A binder for this PAS domain S-box-containing protein from Palleronia faces a mixed chemical problem: the site sets oily side chains beside both positive and negative charges, spread over strands, loops and helices. Every structure and binding effect described here comes from a prediction model, not from measurement.

Target sequence: MTDTSTAGHGDHALPASVIEILSRSEVPIVFADAGLDDAPLIYANDAFCRLSGYDRDEVVGRNCRFLQPPQGAGPVRERIRAFMANDAKTQDRFLISNVRKSGERFLNLLYMSKLRRPGKPTLFLGSQFDITKFTARGADAFDDALASDIQQINALTSQSGWPMLSSTATLASSFETIIQAKLND

Starting binder, a two-helix miniprotein of 66 residues: MSKKKERRTEKLTPLLSMVIGLAERGIKEYEEMIKKADKKAEKHYKDEVKWLKKLKKFLEEALKNL

In silico complex, binder last:
């Protein structure tokens, strides 16, 4: 029988190789564990802590709803719940209004994936991309803003060169693939 | 140069279209919630709709310029 009061993370610890990959990434990444009550976060990397403004020890053990505005995340919350409950769906994308610890709101393009481990509960992988800056400029300024954002993304992800630069879906999918492989080891 | 712009267009078009679709879905859903909202919730939902409309407008213009 699992004793959830003493080991919260014992059976659900991530392999060291996964943690090493995530700790070096500039992409905000979290894991939540479907096998624990209320699907708490069991891991958040440094990039997520910078995005959210919370320290890791403030977020691990909590459901990610703490990022929601005081009035709630609106209707997208129900779509996320439906995804988590639907065993036939393994990935989905959400545009969600979140609030940093500072009180600043941001638009989070959230990619969620379900990762399987043999004989173990499903893990939810969350990859987040802050797209708020695309609300601050008129259409006439978009080419300059997009070019600057692409260069900033390139600098953050340049280990692989240009082909990974402008696609959040490619980055999220790459992490899903790599982490799933490590979990199957 | 032409190949570089073409690759950028190929990578950005599906992303922009997908985010526009998410924004449109959110706007529609908030507008339904506004119909049932009390005054405080209505103000919040209308503010969220304004924010999503700004995003949508920006991305639609970006899509035209690819």
């Amino acid at each position: 029988m699992t004793d959830t009061s003493t080991a919260g993370h014992g059976d659900h610890a991530l392999p060291a190789s996964v943690i090493e990959i995530l700790s070096r990434s500039e992409v905000p990444i979290v894991f939540a564990d479907a096998g624990l009550d209320d699907a708490p976060l069991i891991y958040a990397n440094d990039a997520f802590c910078r995005l959210s403004g919370y320290d890791r020890d403030e977020v691990v053990g909590r459901n990610c709803r703490f990022l929601q505005p005081p009035q709630g995340a609106g209707p997208v919350r129900e779509r996320i719940r439906a995804f988590m409950a639907n065993d036939a769906k393994t990935q989905d994308r959400f545009l969600i209004s979140n609030v940093r610890k500072s009180g600043e709101r941001f638009l989070n393009l959230l990619y969620m994936s379900k990762l399987r481990r043999p004989g173990k509960p499903t893990l939810f992988l969350g990859s987040q991309f802050d797209i708020t800056k695309f609300t601050a400029r008129g259409a006439d300024a978009f080419d300059d803003a997009l070019a600057s954002d692409i260069q900033q993304i390139n600098a953050l992800t340049s280990q692989s060169g240009w082909p990974m630069l402008s696609s959040t879906a490619t980055l999220a999918s790459s992490f899903e693939t790599i982490i799933q492989a490590k979990l199957n080891d | 140069m032409s190949k570089k712009k073409e690759r950028r267009t190929e990578k950005l078009t599906p992303l922009l279209s997908m985010v526009i679709g998410l924004a449109e879905r959110g706007i529609k859903e908030y507008e339904e919630m506004i119909k049932k909202a009390d005054k405080k919730a209505e103000k919040h939902y209308k503010d969220e709709v304004k924010w999503l409309k700004k995003l949508k407008k920006f991305l639609e213009e970006a899509l035209k310029n690819l």

Each round edits the template, meaning the best design so far. Edits are always in the binder, and residues numbered above 66 belong to the target.

## Round 1

Problem: Leu22 in helix 1 rests against target Arg93, Phe94 and Leu95, while Lys54 in helix 2 grazes Thr135. Tighter or looser binding after Leu22Pro and Lys54Arg?

Solution: Much looser, by prediction, so the template stands. No reliable bound arrangement emerges. Proline probably disrupts helix 1, although its effect is not isolated.

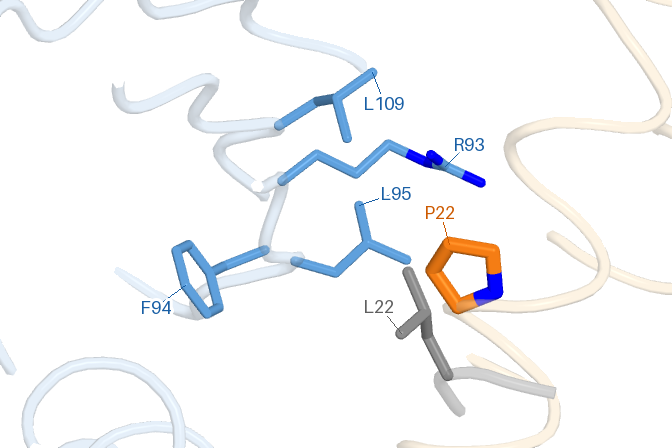
Leu22Pro near Arg93, Phe94 and Leu95, with the old side chain gray, the new one orange and target residues blue. Only one of the repeated predictions is pictured each time, with dashes for its possible hydrogen bonds; a bond that most other predictions lack is treated as absent in the text.

## Round 2

Problem: Leu15 in helix 1 brushes target Leu109, Tyr111, Ser166 and Thr168; Leu59 in helix 2 has no lasting contact. Would Leu15Asn and Leu59Val make the design bind any differently?

Solution: Yes, it is predicted to bind more weakly, and both edits are dropped. The binder shifts, Asn15 only skims Thr168 and Ala169, Val59 stays unengaged, and binder Val19 loses Leu109. A polar amide may suit this partly oily patch poorly.

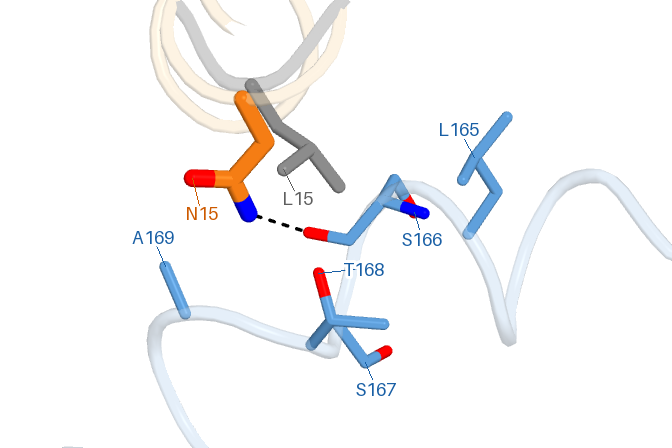
Leu15Asn near target Ser166, Thr168 and Ala169, with the old binder overlaid on the new pose.

## Round 3

Problem: Leu12 meets target Ser166, and Phe58 lies against Phe134, Arg137 and Phe142. Would Leu12Ser and Phe58Leu be worth keeping?

Solution: No, predicted binding declines. Neither new residue holds a contact, and the binder moves, taking its Leu55 off Phe134 and Thr135. The smaller side chains seem to lack the reach.

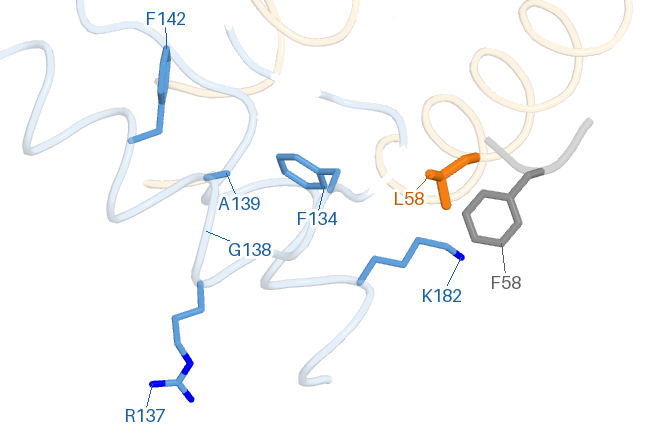
Phe58Leu beside target Phe134, Arg137 and Phe142.

## Round 4

Problem: Leu22 sits on target Arg93, Phe94 and Leu95; further along helix 1, Glu29 touches Pro75 and forms a salt bridge with Arg79. Tighter or looser after Leu22Phe and Glu29Gln?

Solution: Far looser in the model, so neither is kept. Without a dependable pose, contacts cannot explain why. The ring may crowd the strand, and neutral glutamine cannot form a salt bridge.

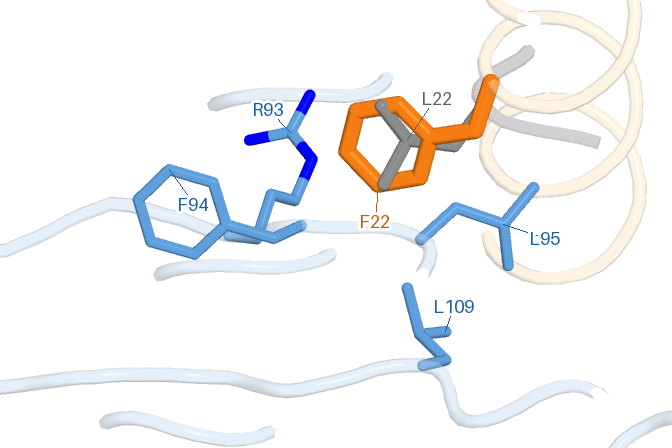
Leu22Phe with target Arg93, Leu95 and Leu109.

## Round 5

Problem: Leu15 lightly touches the patch around target Leu109, Lys54 grazes Thr135, and Leu55 contacts Leu95, Ile131, Phe134 and Thr135. Would Leu15Phe, Lys54Glu and Leu55Met change binding?

Solution: Yes, predicted binding strengthens, and all three enter the template. In a shifted pose, Phe15 nestles against Leu109, Ile131, Phe142 and Thr168, Met55 meets Leu107, and Glu54 has no steady partner. Binder Arg8 gains a salt bridge to Asp140. The ring plausibly fills space that leucine leaves open, but no edit can claim sole credit.

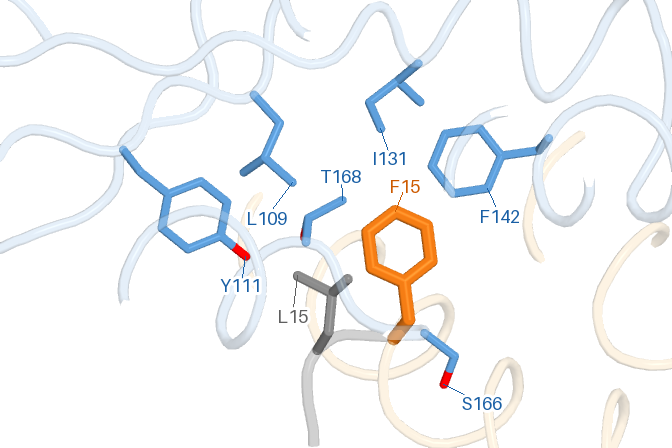
Leu15Phe among target Leu109, Ile131, Phe142 and Thr168.

## Round 6

Problem: Arg8 pairs with target Asp140 and touches Asp143. In helix 2, Trp51 covers Ser97, Arg105, Phe106 and Leu107, and Phe58 meets Thr135. Are Arg8Glu, Trp51Lys and Phe58Glu worth adopting?

Solution: No, computed binding falls. Glu8 lies near negative Asp140, Lys51 lies against positive Arg105, and Glu58 scarcely reaches Phe134. Like-charge repulsion and lost aromatic packing probably both contribute.

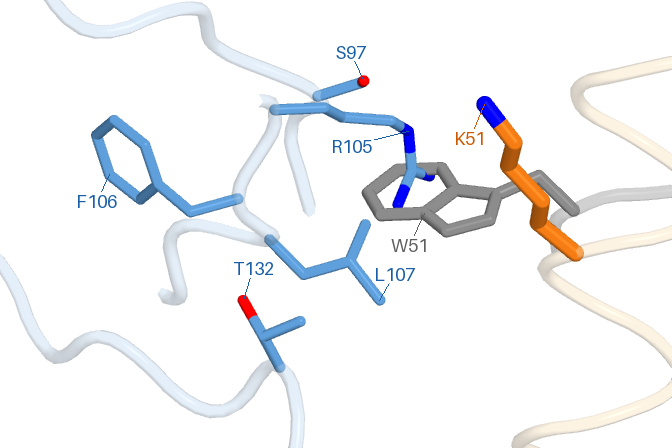
Trp51Lys facing target Arg105, Phe106 and Leu107.

## Round 7

Problem: Glu48 hydrogen-bonds to target Ser97 and pairs with Arg105, on the strands that Trp51 covers. Tighter or looser after Glu48Ala and Trp51Met?

Solution: Looser, the model predicts, and the template is unchanged. The pose moves; Met51 retains Arg105, Phe106 and Leu107, while Ala48 merely brushes Ser97. Losing the carboxylate's polar bonds is a likely cost, and methionine may replace the broad ring imperfectly.

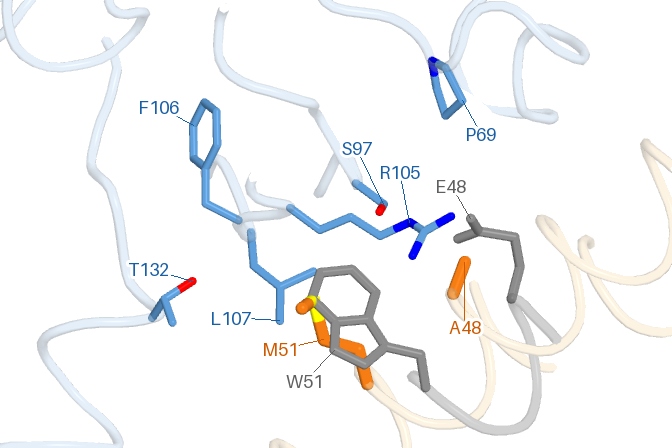
Trp51Met and Glu48Ala near target Ser97, Arg105 and Leu107.

## Round 8

Problem: Phe15 contacts target Leu109, Ile131, Phe142 and Thr168, Ala23 skims Leu95, and Trp51 spans Ser97 and Arg105 to Leu107. Would Phe15Leu, Ala23Val and Trp51Met alter binding?

Solution: Yes, it is expected to be far weaker, so all are discarded. The binder finds no trustworthy placement. Removing a ring from each helix may undermine both, though valine could also interfere.

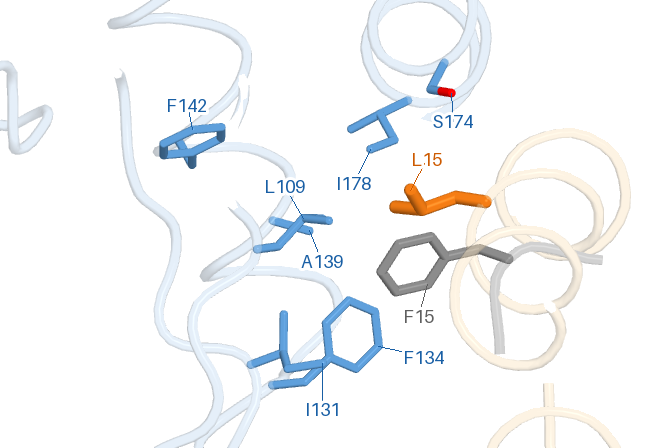
Phe15Leu among target Leu109, Ile131, Phe134 and Phe142.

## Round 9

Problem: Late in helix 2, Phe58 leans on target Thr135, and Leu59 on Ile131 and Phe134 in the same loop. Would Phe58Tyr and Leu59Phe be worth keeping?

Solution: Yes, predicted binding improves, and both join the template. Tyr58 stays on Thr135, while Phe59 keeps the leucine's partners and adds Leu107. The larger hydrophobic surface may help by spanning loop and strand, though tyrosine could contribute too.

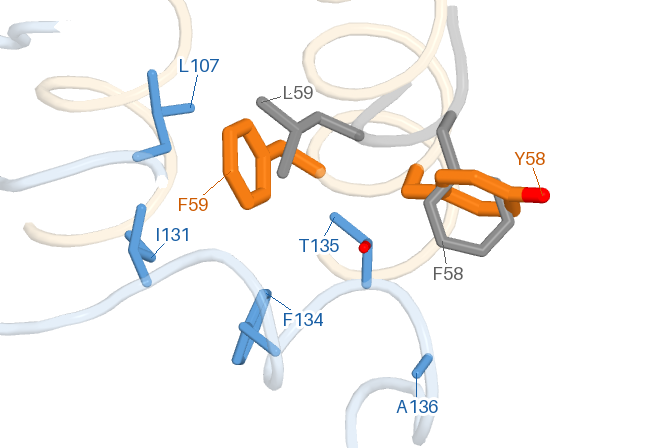
Leu59Phe and Phe58Tyr with target Leu107, Ile131, Phe134 and Thr135.

## Round 10

Problem: Glu48 hydrogen-bonds to target Ser97, and Tyr58 rests on Thr135. Tighter or looser after Glu48Asp and Tyr58Phe?

Solution: Much looser, as modelled, and neither carries forward. Asp48 loses the hydrogen bond and hardly reaches Arg105, whereas Phe58 contacts Phe134 and Thr135. Aspartate may be too short despite its matching charge, but the missing tyrosine hydroxyl cannot be ruled out.

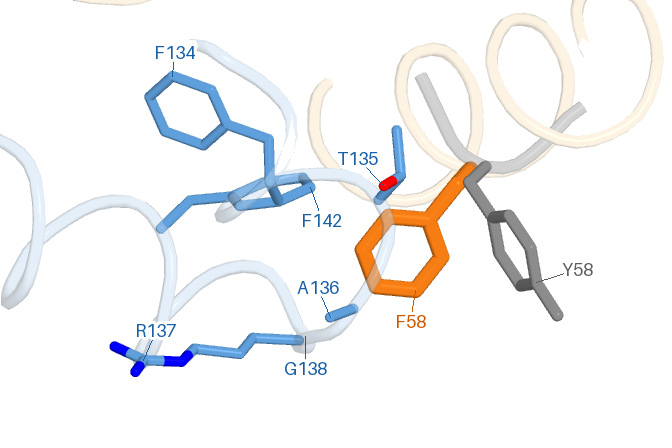
Tyr58Phe beside target Phe134, Thr135 and Ala136.

## Round 11

Problem: Arg8 now only grazes target Asp143, while Trp51 still covers Ser97, Arg105, Phe106 and Leu107. Would the design bind differently with Arg8Phe and Trp51Thr?

Solution: Yes, far more weakly by prediction, so the template stays. Phe8 settles against Ala139 and Asp143, but Thr51 makes only faint contact with Leu107. Uncovering the strands probably outweighs the new packing.

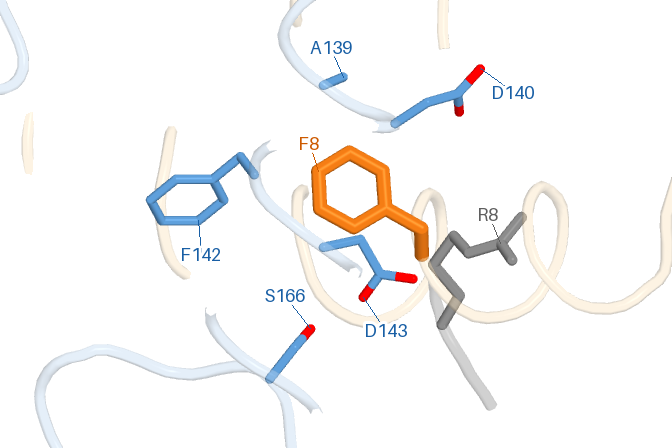
Arg8Phe near target Ala139, Asp140 and Asp143.

## Round 12

Problem: Leu12 now lacks a steady partner; Glu29 lies against target Pro75 and Arg79, forming a salt bridge with the latter. Do Leu12Ile and Glu29Met merit keeping?

Solution: No, computed binding drops sharply. Ile12 reaches Ala139, and Met29 preserves the packing without the salt bridge. This suggests that charge matters at position 29, although isoleucine, a poorer helix former than leucine, may share the blame.

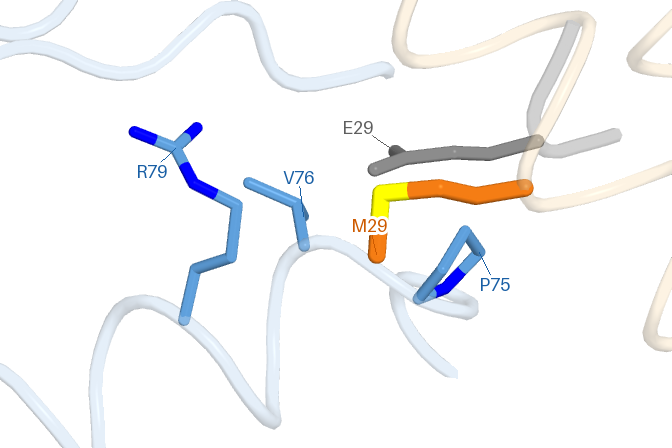
Glu29Met facing target Pro75, Val76 and Arg79.

## Round 13

Problem: In helix 1, Lys11 brushes target Ser166, while Tyr30 hydrogen-bonds to the Ala73 backbone and rests on Gly74 and Pro75. Tighter or looser after Lys11Arg and Tyr30Asn?

Solution: Tighter, by prediction, and the template takes both. Arg11 forms a salt bridge with Asp143, and Asn30 keeps only Pro75. Binder Phe15, Met55 and Ala62 gain Ser166, Lys133 and Thr135, respectively. The new charge pair and packing plausibly outweigh the lost tyrosine contacts.

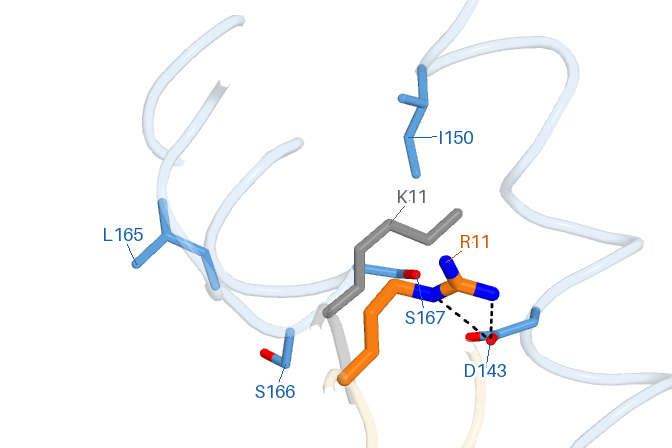
Lys11Arg near target Asp143, Leu165 and Ser166.

## Round 14

Problem: Arg11 and Glu48 form salt bridges with target Asp143 and Arg105, respectively. Would Arg11Gln and Glu48Leu make any difference?

Solution: Yes, modelled binding weakens, and both are set aside. Gln11 lies against Met164 and Leu165, and Leu48 just skims Ala73 and Ser97. These neutral contacts apparently fail to replace the charge pairs.

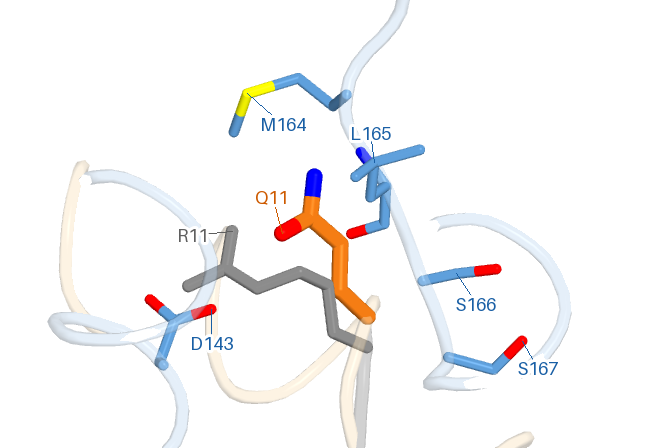
Arg11Gln with target Asp143, Met164 and Leu165.

## Round 15

Problem: Arg11 pairs with target Asp143, Glu29 pairs with Arg79 and touches Pro75, and Asp47 grazes Arg105. Would Arg11His, Glu29Ala and Asp47Ala be worth adopting?

Solution: No, predicted binding declines steeply. His11 hydrogen-bonds to the Met164 backbone and touches Leu165, Ala29 retains only Pro75, and Ala47 is unengaged. Losing the salt bridges is the likely cause, even though binder Lys4 gains one with Asp144.

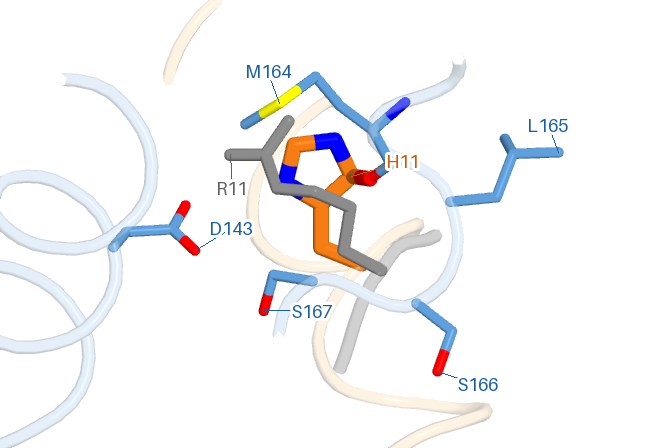
Arg11His beside target Asp143, Met164 and Leu165.

## Round 16

Problem: Leu16 rests on target Phe134, and Asn65, near the end of helix 2, brushes Ala136. Tighter or looser after Leu16Met and Asn65Thr?

Solution: Looser in the prediction, so neither is retained. Met16 still meets Phe134, and Thr65 has no stable contact. Binder Met55 and Tyr58 lose Lys133, and Phe59 loses Leu107 as Leu52 gains it. The edited residues' own contacts explain little; helix 2 may sit less snugly.

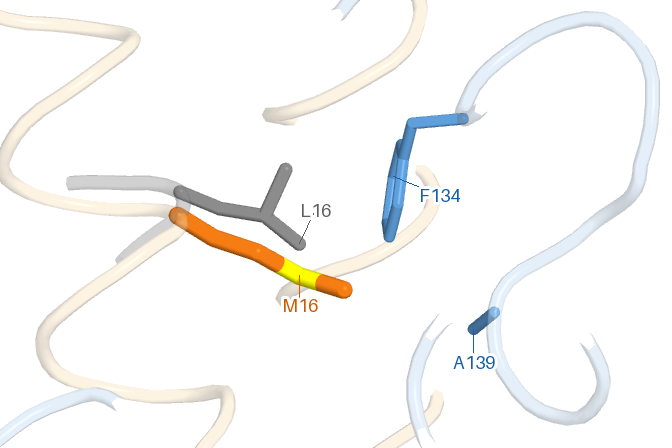
Leu16Met near target Phe134 and Ala139.

## What the target favors

The best design is the template from round 13, carrying Lys11Arg, Leu15Phe, Tyr30Asn, Lys54Glu, Leu55Met, Phe58Tyr and Leu59Phe. Its interface is confidently modelled, and its predicted binding is far better than that of the starting binder.

Final sequence: MSKKKERRTERLTPFLSMVIGLAERGIKENEEMIKKADKKAEKHYKDEVKWLKEMKKYFEEALKNL

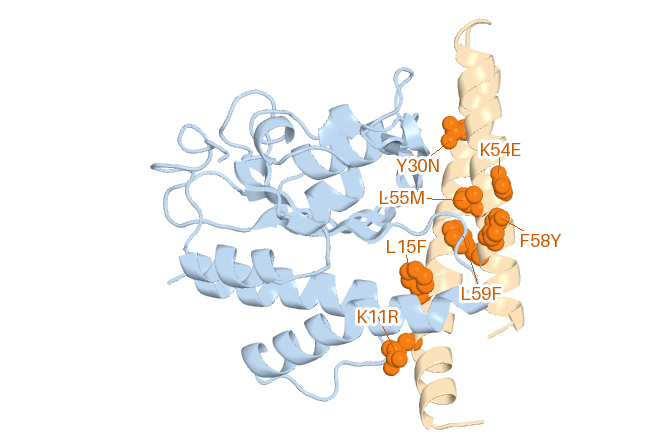
The final complex, with the target pale blue, the binder pale orange and side chains that differ from the start as orange spheres.

The predictions favor a broad aromatic center on the binder: Phe15 against target Leu109 and Phe134, Trp51 across Arg105, Phe106 and Leu107, and Phe59 between Leu107, Ile131 and Phe134. Binder Leu16, Leu22, Met55 and a ring at position 58 extend that packing.

Around this center, they favor long side chains of complementary charge: Arg11 for target Asp143, Glu29 for Arg79, and Glu48 for Arg105 and nearby Ser97.

They disfavor shrinking the rings, neutralizing or shortening those charged residues, placing like charges together, and putting proline or a bulky ring at position 22. Because every round combines edits, each of these preferences remains an inference.